User: The target is the heterocyst differentiation protein from Cyanophyceae, possibly one domain of it.

Target sequence: MEKIEQYRQSIEELLISHADSDSSDLDIESQLILDTKNAHYQLLELGWEGMKRIYNCVMHLDIKDGKIWIQRNMIDVDIAQELLEIGIKKEDIVLGLHPPYKRPYTGYGVA

Starting binder: KWVMTPAELLLRQKEIFDELASDVKAKVGSEVSLEEFEKVVKNMTEEMRVFAEENGVEDLFKEIMQ

A model of the two together, with the target as the first chain:
């Protein structure tokens, strides 16, 4: 229970830090979707680039069975490494963005 | 840091491919069979090829995978 609350807080802080890094484009915004009840956490990017609709999930993390699942990462930052630097145990980080066959070879947790 | 293009994502996948293939190869003969290693490389290659086709970066895939 306390561990899950710590993981939730770490995910929220991580997503907030990435949401606040782009303030230069008035037509594109970042949105945090924090579904704490179901432990789904997303950072979205949406808006317009000229005539092009931008709507993209930039990051998606879940907490499942006491572990943090990285489901999507579209930025050039290694967010698994960032979680390690916050103090999250490596076995509690699951690279959901890799197919299951690859996970045993990554050194991160397997679910 | 910013949202990566498909080409940048493919290059990131290639870095992961190279590192993981090297790590698994070093274990052949002790923890991993040659057949298991070859299957891992085949699967990672196919994963990258599918990504490249879906995202219009097939020429880059061919270039980096030779």
């Amino acid at each position: 229970m306390e561990k899950i609350e710590q993981y939730r807080q770490s995910i929220e802080e991580l997503l907030i830090s990435h949401a606040d890094s782009d303030s230069s484009d008035l037509d594109i915004e970042s949105q945090l979707i924090l579904d704490t009840k179901n432990a789904h956490y997303q950072l979205l990017e949406l808006g317009w680039e000229g005539m092009k609709r931008i709507y993209n999930c930039v990051m998606h993390l879940d907490i499942k069975d006491g572990k943090i699942w990285i489901q999507r990462n579209m930025i050039d930052v290694d967010i698994a490494q960032e979680l390690l630097e916050i103090g999250i145990k490596k076995e509690d980080i699951v690279l959901g963005l890799h197919p299951p066959y690859k996970r045993p070879y990554t050194g991160y947790g397997v679910a | 840091k910013w949202v990566m293009t498909p080409a940048e994502l493919l290059l990131r996948q290639k870095e992961i491919f190279d590192e993981l293939a090297s790590d698994v190869k070093a274990k052949v003969g002790s923890e991993v069979s040659l057949e298991e290693f070859e299957k891992v490389v085949k699967n990672m290659t196919e994963e990258m090829r599918v990504f490249a086709e879906e995202n219009g970066v097939e020429d880059l895939f061919k270039e980096i995978m030779q």

Advisor: None of these binders has been made or tested, so every structure and binding effect here is a prediction.

User: Would swapping the starting design for the E36K variant improve binding?

Advisor: No, it is a predicted setback. Glu36, in the binder's second helix, hydrogen bonds to target Tyr105, and the lysine variant has no reliable pose. Lysine reverses the charge and cannot accept a hydrogen bond, which may explain the loss. The starting design remains the current lead.

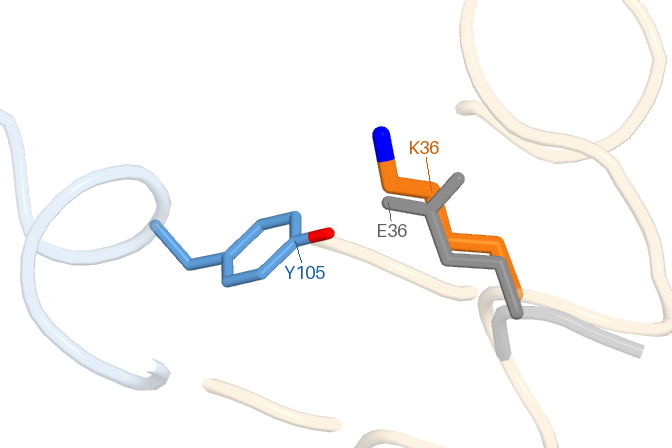
E36K beside target Tyr105, with the old side chain in gray, the new one in orange and target residues in blue. These views use one predicted model apiece and draw its polar contacts as dashes; some don't hold up in repeat predictions, and the text doesn't count them.

User: Pick the word for binding with E47H: stronger or weaker?

Advisor: Weaker, by prediction, so Glu47 stays. From the binder's second helix, it rests against target Pro99, hydrogen bonds to Tyr101 and forms a salt bridge with Lys102. The histidine variant cannot be placed with confidence, but it probably misses the negative charge that pairs with the lysine.

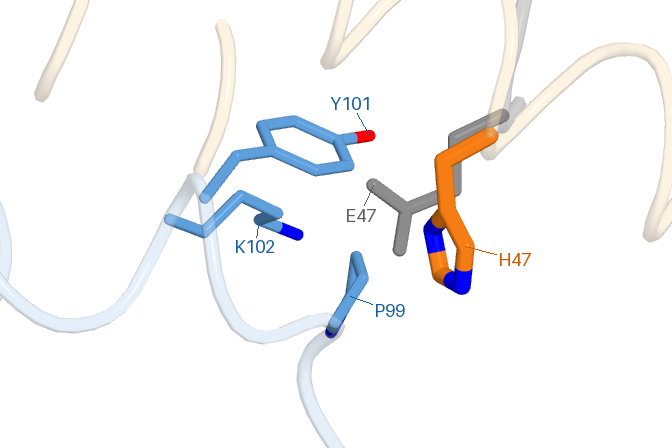
E47H with target Pro99, Tyr101 and Lys102.

User: Following L20I, how does the binder compare with the current lead?

Advisor: It is predicted to bind far better and becomes the current lead. At this first-helix position, both leucine and isoleucine lie against target Lys102 and Tyr105. Elsewhere, binder Trp2 gains contact with target Val58. Isoleucine branches closer to the backbone and may fit more snugly, though the contacts hardly explain so large a gain.

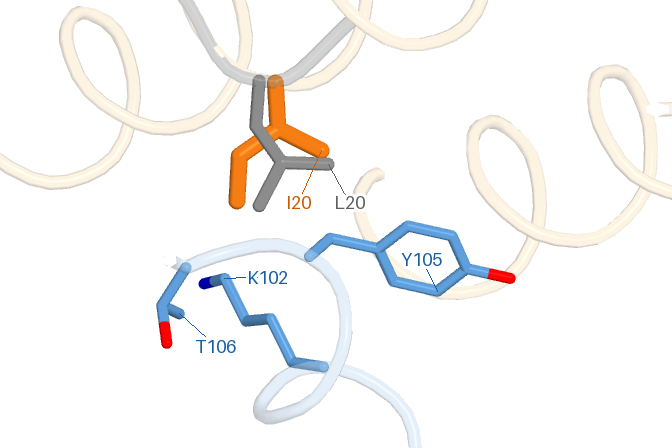
L20I with target Lys102, Tyr105 and Thr106.

User: Would E47N improve on that lead?

Advisor: No, the predicted setback is large, and Glu47 is kept. Asparagine is shorter and neutral, so it cannot form the salt bridge with target Lys102 and may not reach Tyr101. That is an inference, since the variant has no dependable pose.

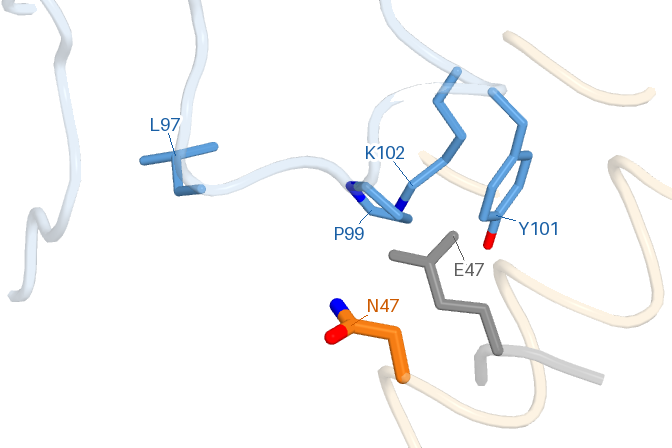
E47N with target Leu97, Pro99, Tyr101 and Lys102.

User: Is binding stronger or weaker with K1S?

Advisor: Stronger in the prediction, and the replacement is carried forward. In the current lead, Lys1 sits at the tip of the binder's opening loop without a steady partner. Ser1 hydrogen bonds to target Glu45, and binder Val3 also comes to rest on that glutamate. A small polar residue may let the loop settle against this target strand.

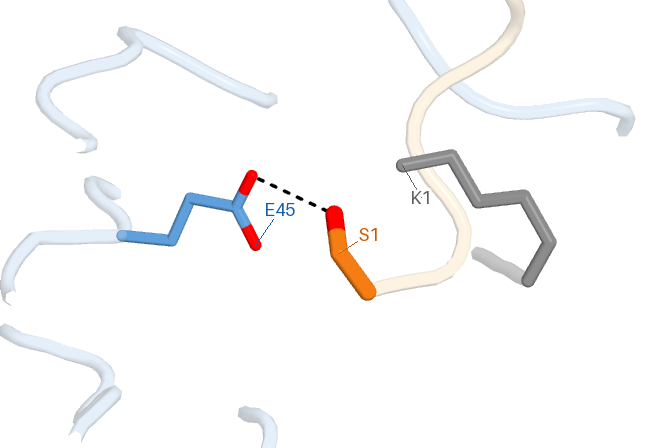
K1S near target Glu45, with the old binder laid onto the new pose.

User: How does the binder compare after R12G?

Advisor: It is expected to bind far worse, so Arg12 stays. In the current lead, this first-helix arginine forms a salt bridge with target Asp76, while the glycine variant's placement is uncertain. Glycine removes the charged side chain and tends to loosen helices, and either effect could contribute.

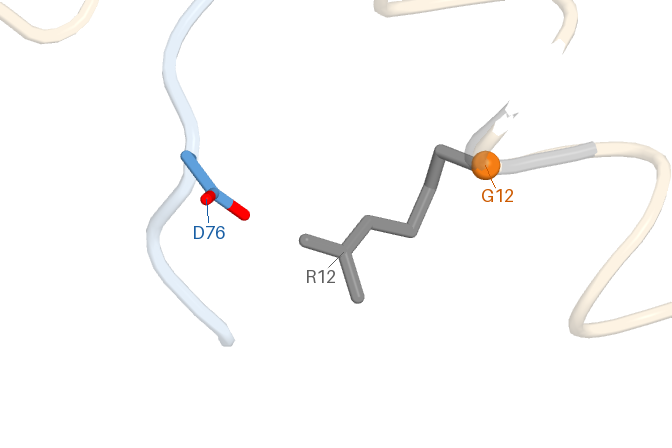
R12G near target Asp76, with the variant laid onto the earlier design's pose.

User: Would taking V40L be an improvement?

Advisor: Yes, a predicted improvement, and it joins the current lead. Val40, in the binder's second helix, touches target Tyr105, whereas Leu40 reaches both Tyr101 and Tyr105. The extra carbon seems to let it span the two aromatic rings, and leucine also suits a helix better.

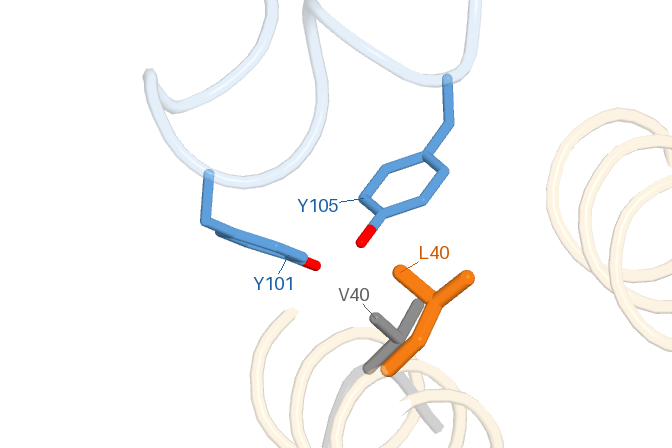
V40L with target Tyr101 and Tyr105.

User: Stronger or weaker with E47F?

Advisor: Much weaker, as modelled, and the step is discarded. No trustworthy pose emerges. Phenylalanine offers a broad nonpolar surface but cannot reproduce the glutamate's hydrogen bond to target Tyr101 or its salt bridge with Lys102. Together with the histidine and asparagine results, this suggests the site prefers a carboxylate.

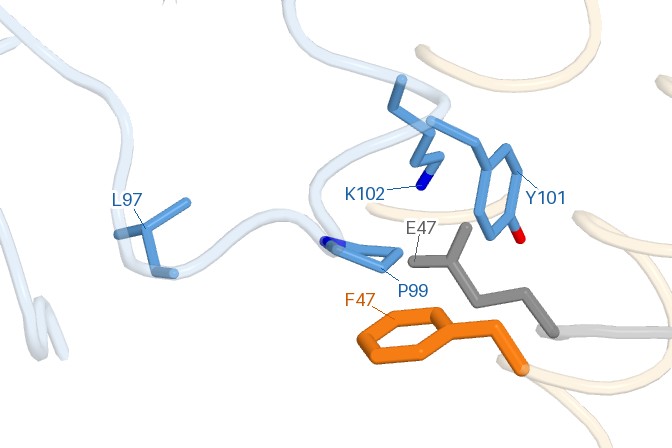
E47F with target Leu97, Pro99, Tyr101 and Lys102.

User: Following L40M, where does the binder stand?

Advisor: Its predicted binding is far worse, so Leu40 remains. Methionine keeps contact with target Tyr105 but loses Tyr101, and binder Trp2 loses a hydrogen bond to target Asp22. Valine also misses Tyr101, so leucine's combination of reach and branching appears to matter more than length alone.

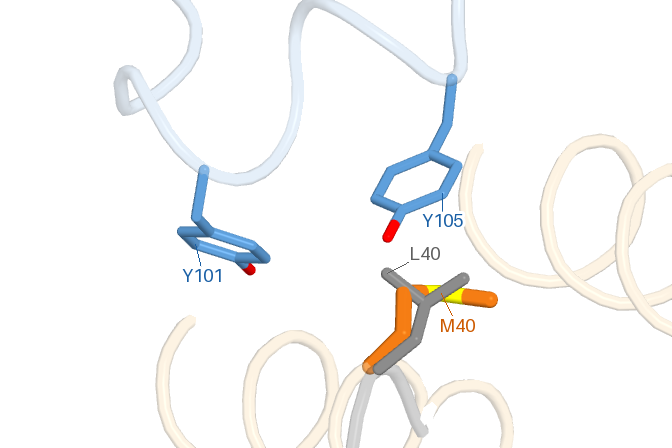
L40M with target Tyr101 and Tyr105.

User: Would swapping the current lead for L40P help?

Advisor: No, it is a large computed setback, and the lead is unchanged. Leucine covers both target tyrosines, while the proline variant cannot be positioned reliably. Proline lacks the backbone hydrogen a helix needs and probably distorts this part of the binder.

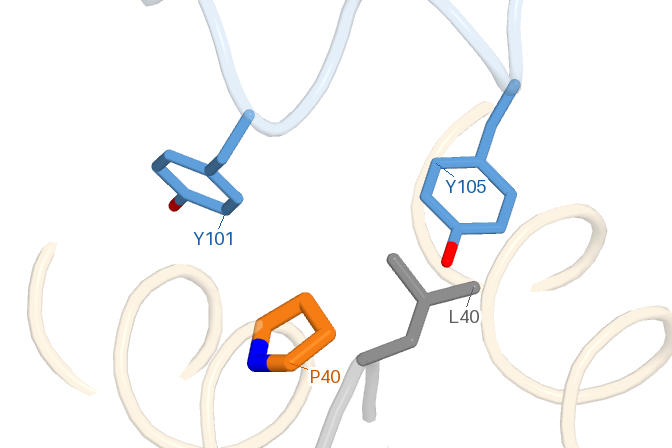
L40P with target Tyr101 and Tyr105.

User: Which word fits E15R, stronger or weaker?

Advisor: Stronger, according to the prediction, and this becomes the current lead. Glu15, in the binder's first helix, has no lasting target contact, but Arg15 forms a salt bridge with target Asp76. Binder Met4 also gains packing against target Met74, and binder Arg12 gains hydrogen bonds to the backbone of target Asn73 and Ile75. The benefit could come from these contacts or from removing a negative charge near Asp76.

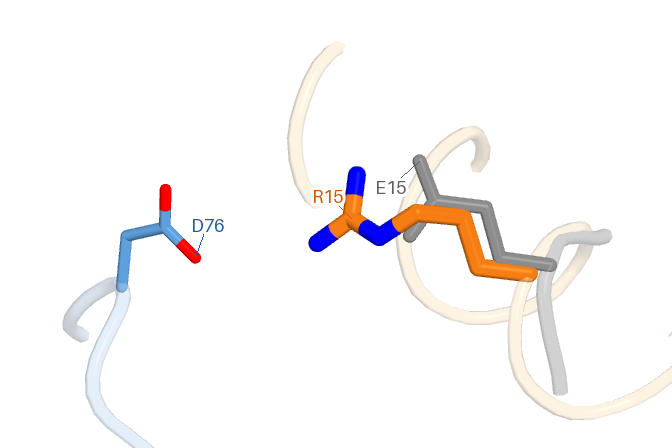
E15R with target Asp76.

User: How does M44F compare with the current lead?

Advisor: It is predicted to bind worse, so Met44 stays in the binder's second helix. Both residues make a backbone hydrogen bond to target Tyr101 and touch Lys102, but phenylalanine loses the packing against Tyr101. The salt bridge from binder Arg15 to target Asp76 also disappears. A flexible chain may fit this spot better than a rigid ring.

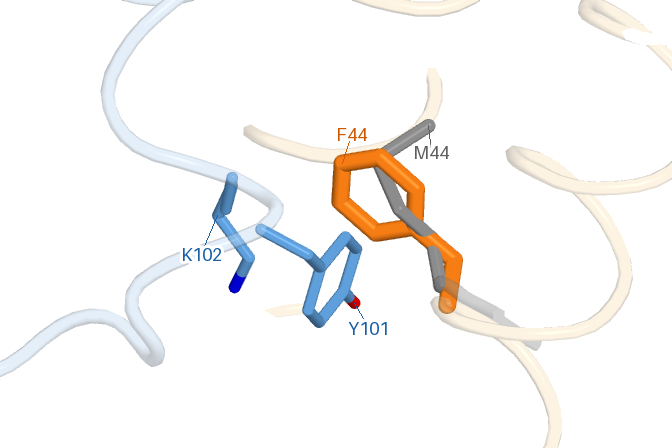
M44F with target Tyr101 and Lys102.

User: Would V3A improve the binder?

Advisor: No, it is a lateral change in predicted binding, and Val3 is retained. In the opening loop, valine lies against target Glu45, Asn56 and Met74. Alanine only grazes that surface, while binder Trp2 gains a backbone hydrogen bond to Glu45, which may offset the lost packing.

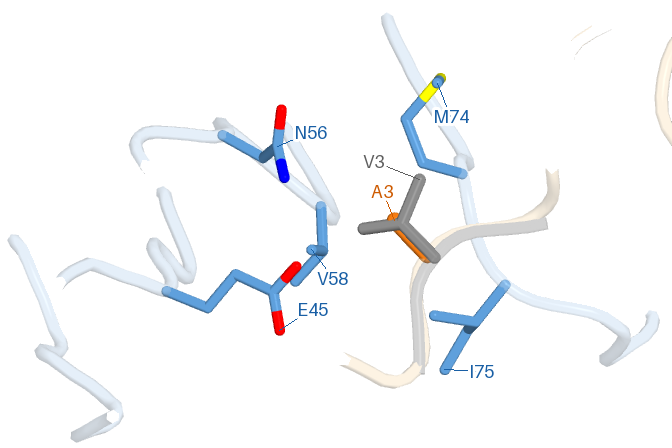
V3A with target Glu45, Asn56, Val58, Met74 and Ile75.

User: Is D59E stronger or weaker?

Advisor: Neither, as computed binding is about equal, and Asp59 stays. The position is in the binder's third helix, where neither residue makes steady contact with the target. Lengthening it while keeping its charge would be expected to matter little.

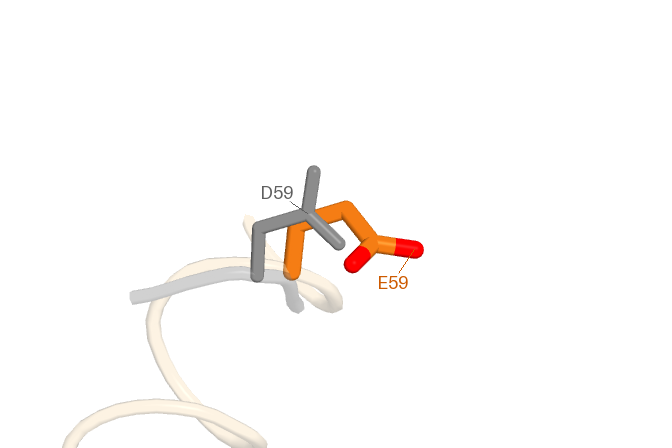
D59E, with no target residue close enough to be drawn.

User: Following R15N, how does binding compare?

Advisor: It is predicted to be comparable, and the lead keeps Arg15. Asparagine gives up the salt bridge with target Asp76 and finds no steady contact in its place. That suggests the earlier gain owes more to removing glutamate than to forming the bridge.

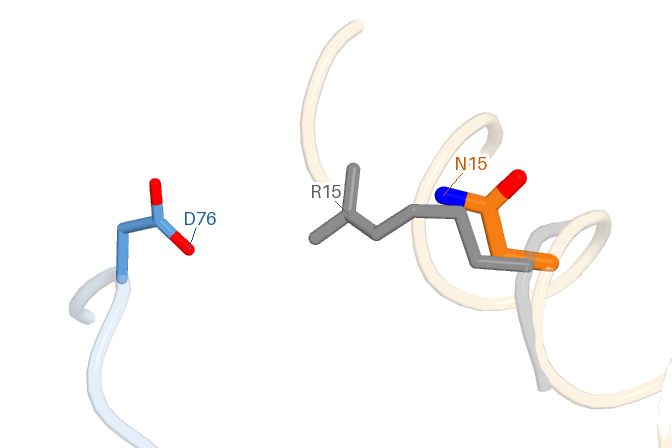
R15N with target Asp76.

User: Would moving to I20E be an improvement?

Advisor: No, a large setback is predicted, so Ile20 stays. Glutamate forms a salt bridge with target Lys102 but gives up isoleucine's packing against Lys102 and Tyr105. The lysine's carbon chain and the tyrosine ring seem to act as a nonpolar patch, where a charge pair is a poor substitute for close fit.

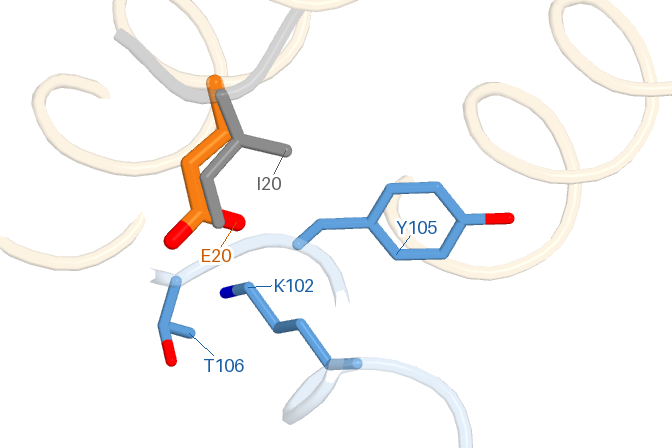
I20E with target Lys102, Tyr105 and Thr106.

User: Stronger or weaker for N43M?

Advisor: Neither, with predicted binding about equal, so Asn43 is kept. Both residues, in the binder's second helix, lean on target Tyr101 and hydrogen bond to it through their backbone. That bond needs no particular side chain, which may explain the tolerance.

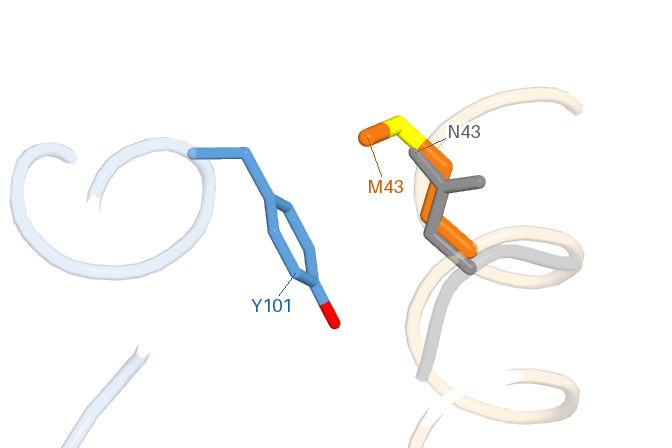
N43M with target Tyr101.

User: After R15K, how does the binder compare with the current lead?

Advisor: It is expected to bind comparably, and Arg15 remains. Lysine keeps the positive charge but makes no stable contact with target Asp76. Since arginine, asparagine and lysine fare alike, avoiding a negative charge looks like the main need here.

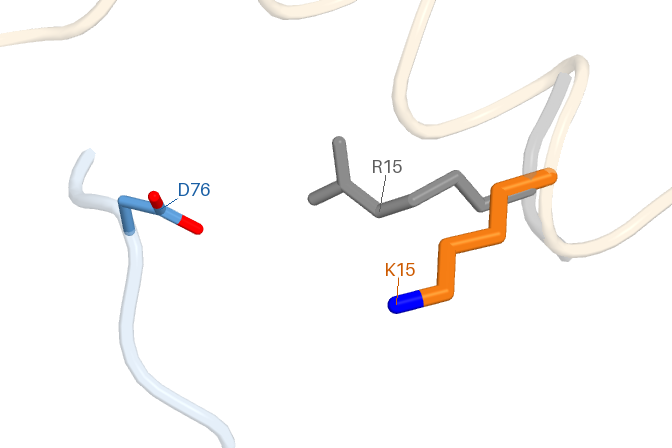
R15K with target Asp76.

User: Would swapping in M4T improve binding?

Advisor: No, it is a large predicted setback, and Met4 stays in the opening loop. Both residues pair backbone to backbone with target Met74 and touch Met74, Ile75 and Asp76. Threonine even adds a hydrogen bond to the Met74 backbone, so the contacts do not explain the loss. Its shorter, more polar side chain may cover that surface less well.

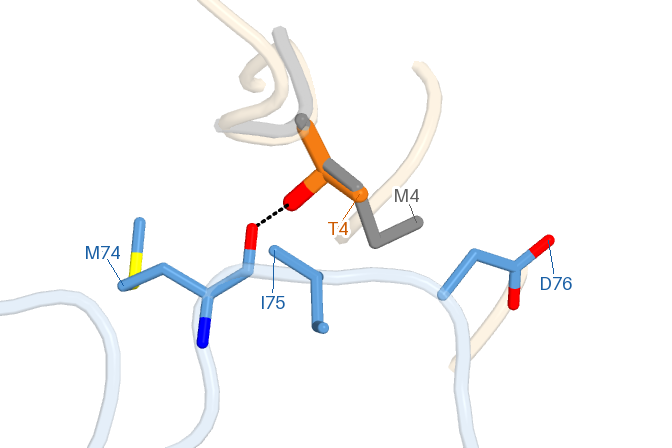
M4T with target Met74, Ile75 and Asp76.

User: Which design comes out best overall?

Advisor: The K1S/E15R/L20I/V40L variant, which is predicted to bind far better than the start and has a confidently modelled interface.

Its sequence: SWVMTPAELLLRQKRIFDEIASDVKAKVGSEVSLEEFEKLVKNMTEEMRVFAEENGVEDLFKEIMQ

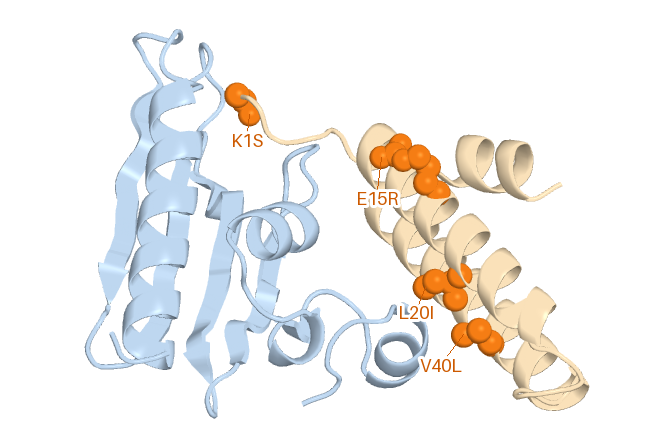
The whole final complex, with the target in pale blue, the binder in pale orange and the K1S/E15R/L20I/V40L side chains as orange spheres.

User: What does this target want from a binder?

Advisor: The predictions favor a binder that covers two patches. At target Pro99, Tyr101, Lys102 and Tyr105, they favor nonpolar side chains of the right shape: isoleucine at binder position 20, leucine at 40 and methionine at 44. Binder Glu36 and Glu47 add hydrogen bonds to the tyrosines, and Glu47 pairs with the lysine.

Around target Glu45 and the loop from Met74 to Asp76, they favor a small polar serine at binder position 1, a long nonpolar methionine at 4, arginine at 12 and a residue without negative charge at 15. Binder Trp2 also lies across target His18, Leu43, Val58 and Ile75, though no replacement probes its role. Binder positions 3, 43 and 59 tolerate the replacements tried.

The predictions disfavor replacing binder Glu47, reversing the charge at 36, putting an acid at 15 or 20, and placing glycine at 12 or proline at 40. They also disfavor threonine at 4, methionine at 40 and phenylalanine at 44, so side-chain shape appears to matter as well as charge and polarity.